# Shaping a nanobody against a PIN domain

Our target is a bacterial PIN domain-containing protein.

Its sequence, possibly one domain of the protein: MDFSKKITIIDTNVVLRYLLRDHEEFYLEAEALFDKAFSGKSKIFLFDTVIAEVVYVLSGLYKVKRQEIAQVLTELLKAKGIITIDKDILLDALKIFAEKNLDFVDSLLCAYGRKYQVISFDKKVKKCVQEIHTKDK

Our starting nanobody, numbered sequentially along the chain: QVQLVETGGGLVQPGGSLKLSCAASGSLSSFQQMGWYRQAPGKQRELVATMTLFDNTNSEDSVKGRFTISRDNAKNTVYLQMNSLKPEDTAVYYCNAKRLVGPREEYWGQGTQVTVSS

The predicted pose of the binder on its target:
Amino acid sequence: MDFSKKITIIDTNVVLRYLLRDHEEFYLEAEALFDKAFSGKSKIFLFDTVIAEVVYVLSGLYKVKRQEIAQVLTELLKAKGIITIDKDILLDALKIFAEKNLDFVDSLLCAYGRKYQVISFDKKVKKCVQEIHTKDK
Amino acid sequence: QVQLVETGGGLVQPGGSLKLSCAASGSLSSFQQMGWYRQAPGKQRELVATMTLFDNTNSEDSVKGRFTISRDNAKNTVYLQMNSLKPEDTAVYYCNAKRLVGPREEYWGQGTQVTVSS
Repeated sequence: MDFSKKITIIDTNVVLRYLLRDHEEFYLEAEALFDKAFSGKSKIFLFDTVIAEVVYVLSGLYKVKRQEIAQVLTELLKAKGIITIDKDILLDALKIFAEKNLDFVDSLLCAYGRKYQVISFDKKVKKCVQEIHTKDK
Repeated sequence: QVQLVETGGGLVQPGGSLKLSCAASGSLSSFQQMGWYRQAPGKQRELVATMTLFDNTNSEDSVKGRFTISRDNAKNTVYLQMNSLKPEDTAVYYCNAKRLVGPREEYWGQGTQVTVSS
């Protein structure tokens, strides 16, 4: 069977064990999955909701600074074998999260404003979307 | 291509302290793990201490309580604070880094000599 065509879907805890290495046995399992993807032998699909939960846990429970979260997740998402629904939007959302005082879900909404009409009752989200439109001429 | 450069080694008396530095040529967020290894003459290179992303650290039992690994992200530098040094700590100390993503590659510095002697 051609494993390069096989897509594996992983949950938030697999990502966290890999990033934190706070549980050695689970880390080794996660490392094996990621190594296969990085080498081109498989692909790992990450839901936007999984990324959002990773951000929430790192910032809320582990008190990681938003800039460091964005840097680490950007590196992970750019890696070979990692796929998402719209990687460019997700990477933009991480940049917005690092630079603006918006939570990650609001940052993702704002990032989608590059390609879609975004309607929000949140003043911060409206302002963010407007700024993206004026820069994206 | 990552370059790791160790500094801070030297000669020190038993009970003394040294602080080793490992400057990386790029952001520390690119590494899943950084650490210090040491190699005494005639022995195999052994792990001393490691630090993962977000400052999760581990140390070998023989140095626990005496050595502390830390980092400064702004300077892209990892440190090893060595206290209560003993003659058996004499070795060449190497900085090591493992990438967060991509082919499994390890990067090594050239090493810095630590000598604990009267």

Nothing here comes from an assay: every structure and effect on binding is a model's prediction.

## CDR3 and CDR2

We begin with V101A and R104N in the binder's CDR3. V101 rests against target F38, L76 and A79, while R104 forms salt bridges with target E31 and D35. Here's what the pair does: it lowers predicted affinity. The alanine only grazes the target, and the asparagine finds no steady partner, although binder K98 picks up target E31. Either loss could matter. The starting design stays our current lead.

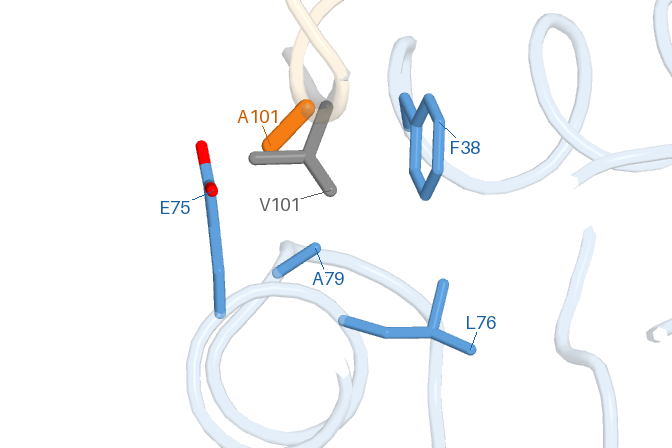
V101A beside target F38, E75, L76 and A79, with the old side chain gray, the new one orange and target residues blue. Only one of the repeated predictions is pictured each time, with dashes for its possible hydrogen bonds; the discussion ignores those that don't recur across predictions.

Next come F54L and N56D in CDR2. F54 sits among target L20, L58, V64, E68 and V72, and N56 hydrogen-bonds to the backbone of target L20. These mutations yield a far looser predicted binder. The model cannot place it reliably, so we have no contacts to read. Perhaps leucine underfills this largely hydrophobic patch, or the new charge is unwelcome.

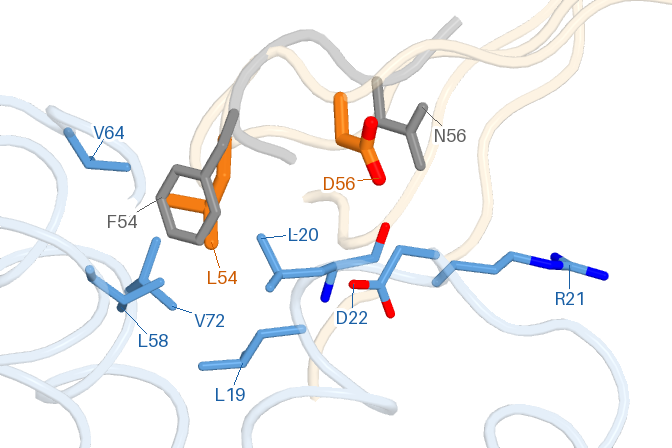
F54L and N56D near target L20, L58, V64 and V72.

Now take Q33D in CDR1, with V101K. Q33 hydrogen-bonds to target R21, and V101 touches the nonpolar patch around target F38. Predicted binding deteriorates sharply, and no dependable pose emerges. Burying a lysine there could be costly, though the aspartate may share the blame.

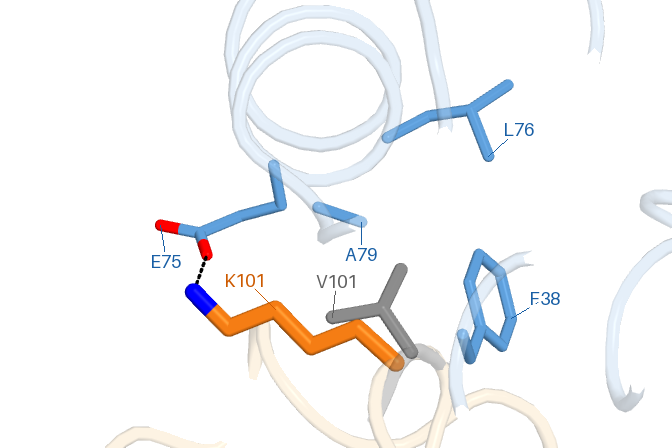
V101K near target F38, E75, L76 and A79.

Our next step pairs L100E with G102H. The backbone of L100 hydrogen-bonds to target Y18, and G102 brushes target F38. What does this do? It greatly lowers predicted affinity. The binder's placement is again uncertain; a charge in place of leucine and a ring in place of glycine are both plausible causes.

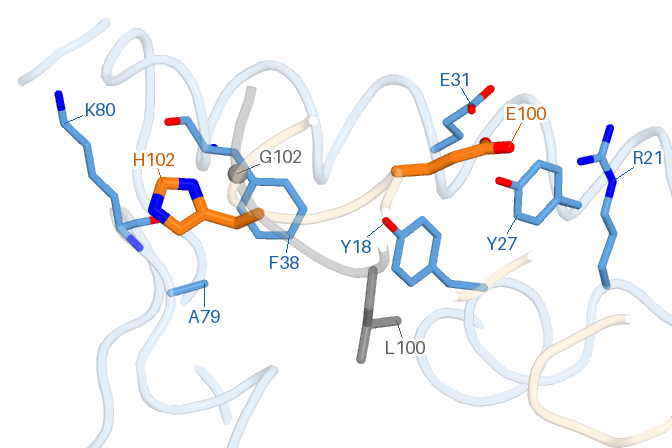
L100E and G102H, laid onto the earlier design's pose, near target Y18, R21, F38 and A79.

## Around target Y18, L20 and R21

Consider Q32I with R104P. Q32 hydrogen-bonds to the backbone of target Y18 and leans on target Y27; R104 pairs with target E31 and D35. The result is a looser predicted binder. Isoleucine now meets target L19, and proline meets target D35. The new packing may not repay the lost polar bonds, or proline may constrain CDR3 unfavorably.

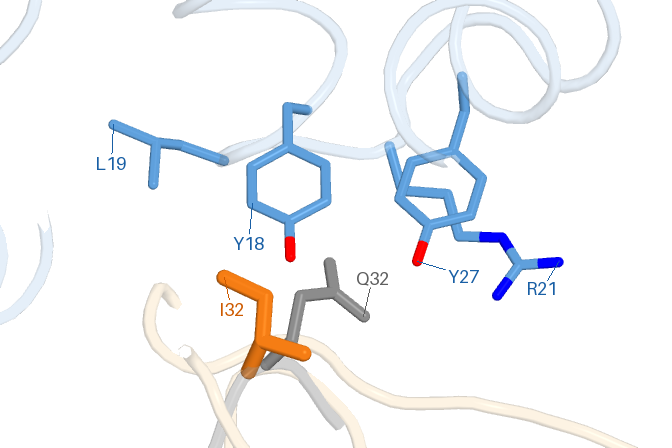
Q32I among target Y18, L19, R21 and Y27.

T52L and N56S change two residues that hydrogen-bond to the backbone of target L20, with T52 also touching target R21. Modelled binding deteriorates. Leucine lies against both target residues, serine makes no lasting contact, and the pose shifts. Those hydrogen bonds may help position CDR2 in this design.

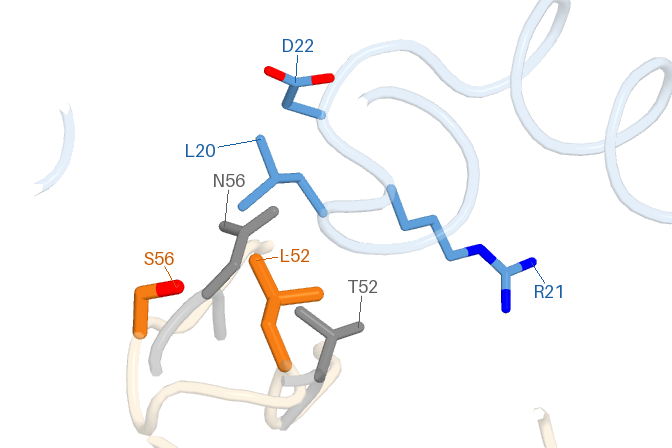
T52L and N56S beside target L20, R21 and D22.

Staying in CDR2, we try T52D and F54I. The threonine contacts target L20 and R21, and the phenylalanine covers the patch around target L58 and V64. Here's the effect: predicted affinity falls steeply, with no trustworthy pose. We have now twice exchanged the ring for a smaller aliphatic side chain, which suggests it matters, although neither step isolates it.

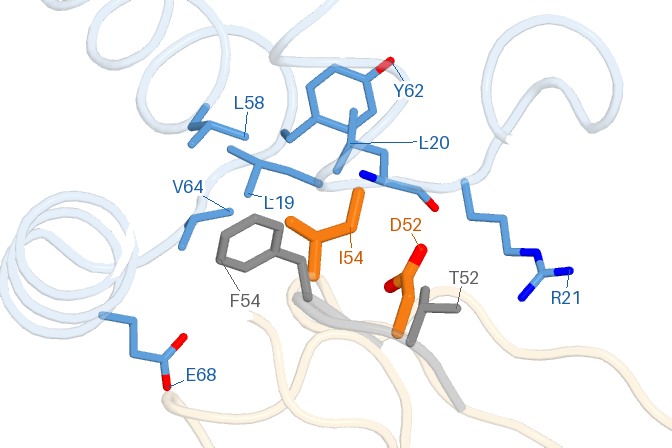
F54I and T52D near target L20, R21, L58 and V64.

## CDR1 and the target's E68–E75 helix

The next mutations are S30E and G102A. S30 only skims target E75, as G102 does target F38. They yield a binder predicted to be about equivalent to the current lead, so we keep neither. Glutamate finds no steady partner, while alanine settles against target F38. There seems to be room for a methyl group, without evident benefit.

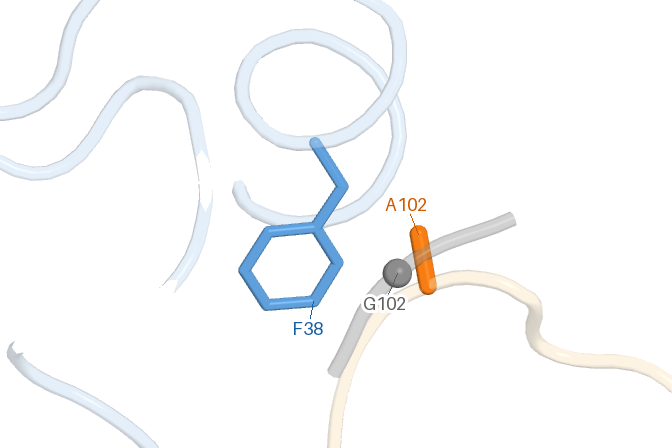
G102A beside target F38.

Now we combine S29L with V101A. S29 lightly touches target Q71 and V72, while V101 sits against target F38, L76 and A79. Predicted binding improves, and this becomes the current lead. Leucine lies along target E68, Q71 and V72, and binder S27 and S30 gain hydrogen bonds to target Q71 and E75, respectively. Binder R71 loses its salt bridge to target E68. Since alanine again makes only glancing contact, leucine's coverage of the helix is the likelier source of the gain.

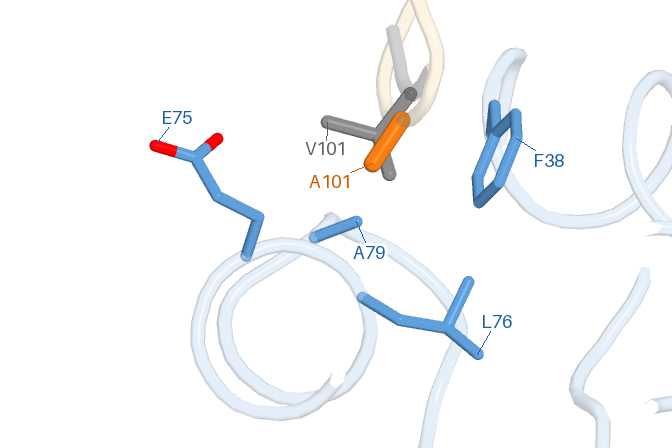
V101A with target F38, E75, L76 and A79.

On that background come Q32I and D55G. Q32 bonds to the backbone of target Y18 and touches target R21 and Y27; D55 has no steady partner. Here's what they do: they raise predicted affinity, and both carry forward. Isoleucine nestles against target Y18, L19 and Y27, although binder R104 loses its hold on target Y27 and E31. A hydrophobic side chain plausibly suits these aromatic and aliphatic neighbors. But Q32I also appeared in a losing pair, so its context, or glycine's flexibility, may matter.

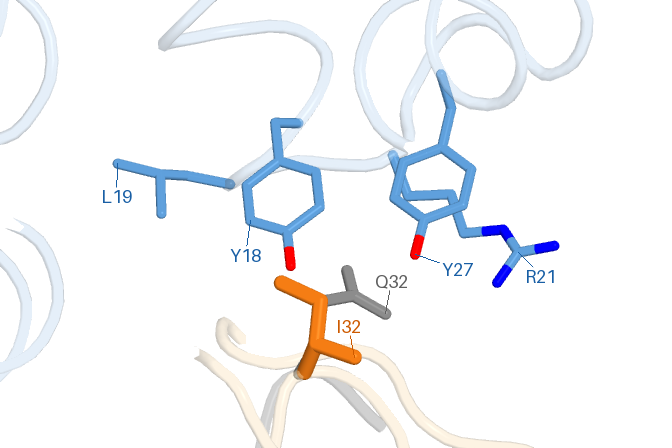
Q32I with target Y18, L19, R21 and Y27.

Next are L29Q and L53F. L29 lies along target E68, Q71 and V72, and L53 touches target L19 and V72. This step yields a much looser predicted binder. Glutamine hardly reaches target Q71, phenylalanine takes over the surface L29 covered, and binder S27 and S30 lose their hydrogen bonds. The ring apparently cannot substitute for CDR1's grip on the helix.

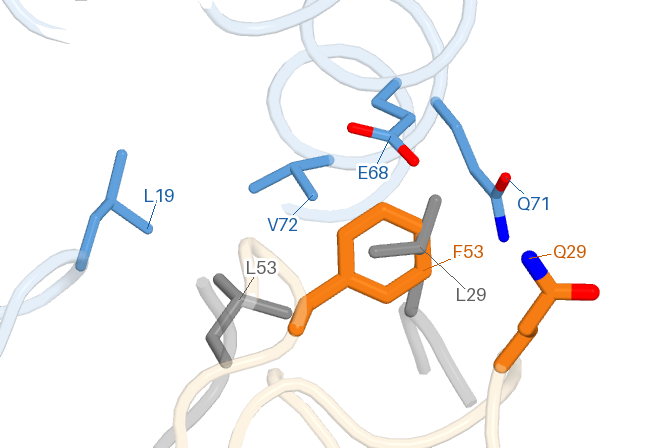
L53F and L29Q near target L19, E68, Q71 and V72.

What about R99L with L100Y? R99 forms a salt bridge with target E75; L100 touches target V72 and E75 and bonds through its backbone to target Y18. Computed binding deteriorates greatly. Yet tyrosine contacts target Y18, V72, E75 and L76, hydrogen-bonding to E75 and the V72 backbone. Meanwhile, position 99 disengages, and binder A101 loses target F38 and L76. The lost salt bridge may count, but the contacts don't readily explain so large a drop.

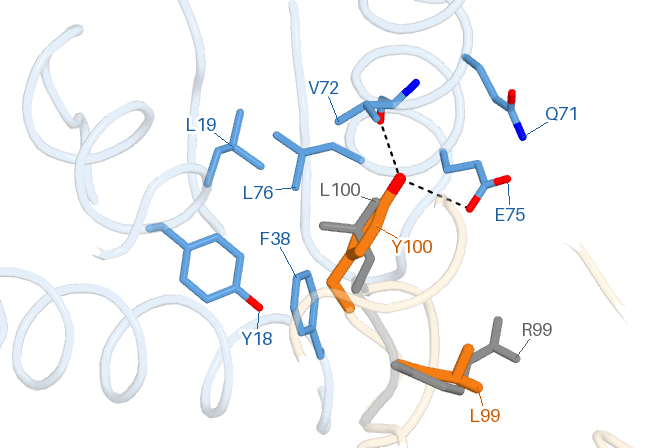
L100Y and R99L near target Y18, V72, E75 and L76.

We move to S27G and T52G. S27 hydrogen-bonds to target Q71, and T52 rests on target R21. The effect is lower predicted affinity. G27 has no stable contact, G52 only brushes target L19 and L20, and binder L29 comes off the helix. The two small side chains may help hold their loops in place.

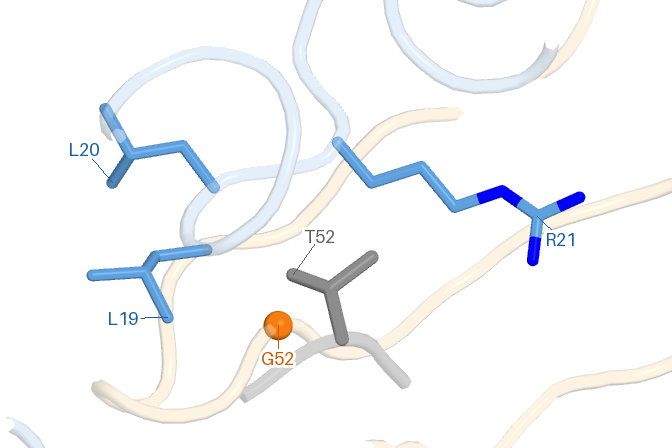
T52G beside target L19, L20 and R21.

## CDR3 and target E31, D35 and F38

Take S30G with G102F. S30 hydrogen-bonds to target E75, and G102 grazes target F38 and A79. Together they yield a far looser binder in the model. The hydrogen bond disappears, and the new ring scarcely touches target F38, though binder R104 regains its salt bridge with target E31. We have probably traded a useful hydroxyl for bulk that finds no pocket.

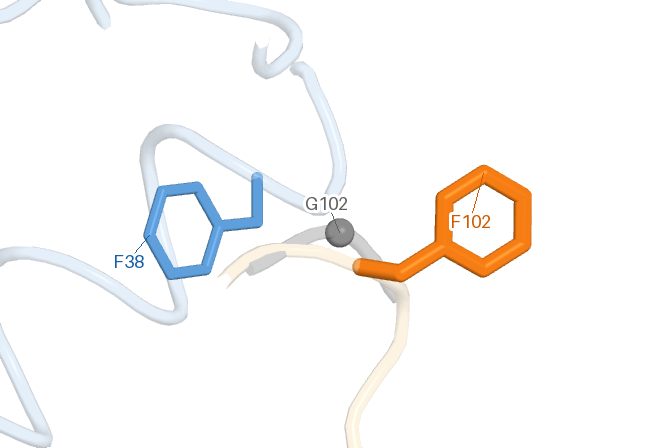
G102F beside target F38.

Then come R104N and E106D. R104 now hydrogen-bonds to target Y18 and forms a salt bridge with target D35; E106 has no steady contact. Predicted binding improves, and both mutations join the current lead. N104 fits against target E31 and D35, its backbone bonding to D35, while D106 stays unengaged. Binder P103 takes over target F38 from binder A101. R104N was in a losing pair in our first step, so the gain may depend on the surrounding mutations letting CDR3 settle differently.

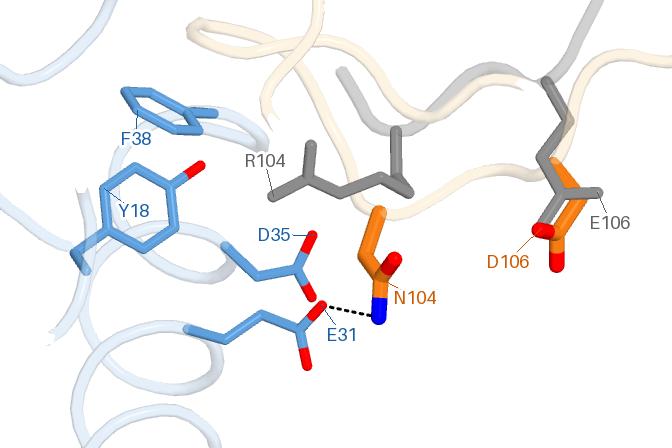
R104N and E106D with target Y18, E31, D35 and F38.

## Hydrophobic contacts across the loops

Now consider F54I and G102V. F54 covers target L58, V64 and V72, and G102 skims target F38. Here's what happens: predicted affinity drops sharply, and the model finds no reliable pose. That fits a need for the ring at 54, although a branched valine could also strain CDR3.

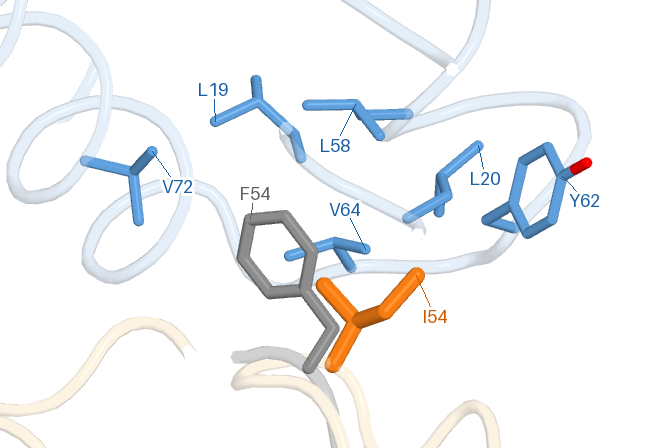
F54I near target L58, Y62, V64 and V72.

In CDR1, we try S30Y and I32V. S30 bonds to target E75, and I32 sits against target Y18 and L19. The pair yields a much looser predicted binder. Tyrosine leans on target E75 without the hydrogen bond, valine hardly reaches its neighbors, and binder L100 loses its backbone bond to target Y18. Side-chain length probably matters at one or both positions.

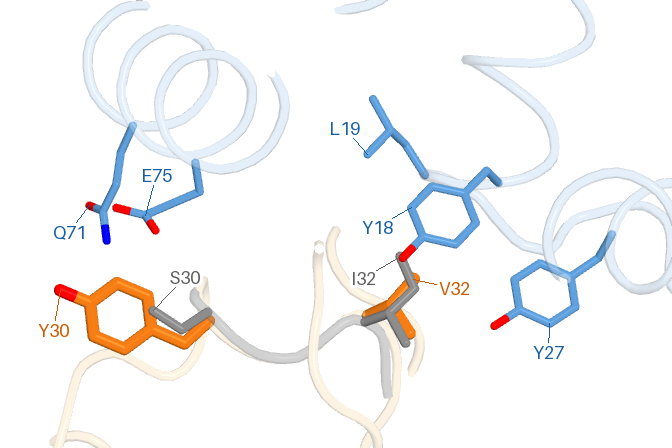
I32V and S30Y near target Y18, L19, Y27, Q71 and E75.

Another step brings L29F and L100P. L29 contacts target E68, Q71 and V72; L100 touches target V72 and bonds to target Y18. Modelled binding deteriorates severely. Proline keeps those contacts and adds target E75, but phenylalanine only grazes target Q71 and E75. The pose shifts, and binder S27 and S30 lose their hydrogen bonds. The ring may fit the helix poorly, though proline's rigidity could contribute.

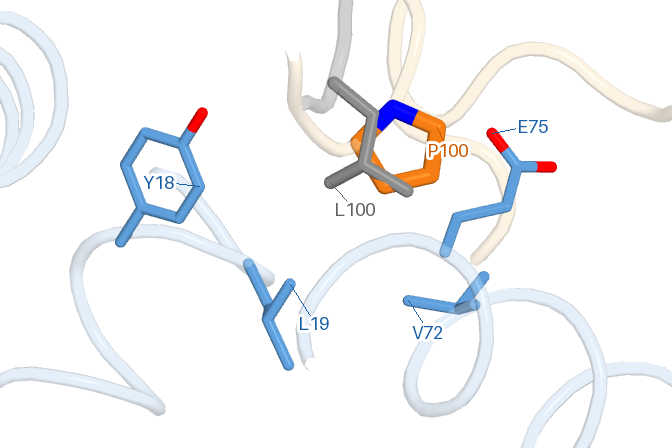
L100P near target Y18, L19, V72 and E75.

## The whole interface

Our best design carries S29L, Q32I, D55G, V101A, R104N and E106D. It is predicted to bind far better than the start, with a confidently modelled interface.

Here is its sequence: QVQLVETGGGLVQPGGSLKLSCAASGSLLSFIQMGWYRQAPGKQRELVATMTLFGNTNSEDSVKGRFTISRDNAKNTVYLQMNSLKPEDTAVYYCNAKRLAGPNEDYWGQGTQVTVSS

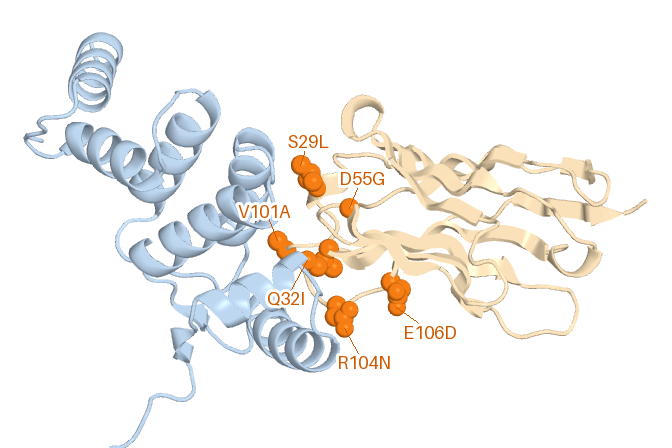
The final complex, with the target pale blue, the binder pale orange and side chains that differ from the start as orange spheres.

So what does this target want? Our mutations came in pairs, so each preference is an inference. In CDR1, the predictions favor leucine at 29 against target E68, Q71 and V72, flanked by serines at 27 and 30 that bond to target Q71 and E75. In that setting, they favor isoleucine at 32 against target Y18 and L19, while binder Q33 bonds to target R21.

In CDR2, they favor threonine at 52 beside target R21, leucine at 53 on target L19 and V72, and phenylalanine at 54 over target L58, V64 and V72.

In CDR3, they favor keeping arginine at 99 and leucine at 100, whose backbone bonds to target Y18. Small residues suit 101 and 102, and proline at 103 covers target F38. Alongside binder D106, a neutral asparagine at 104 serves against target E31 and D35, so this acidic patch need not be met by a salt bridge.

The predictions disfavor designs that lose the ring at 54, put charges at 100 or 101, enlarge 102 beyond alanine, or exchange the leucine at 29 for a polar or aromatic side chain.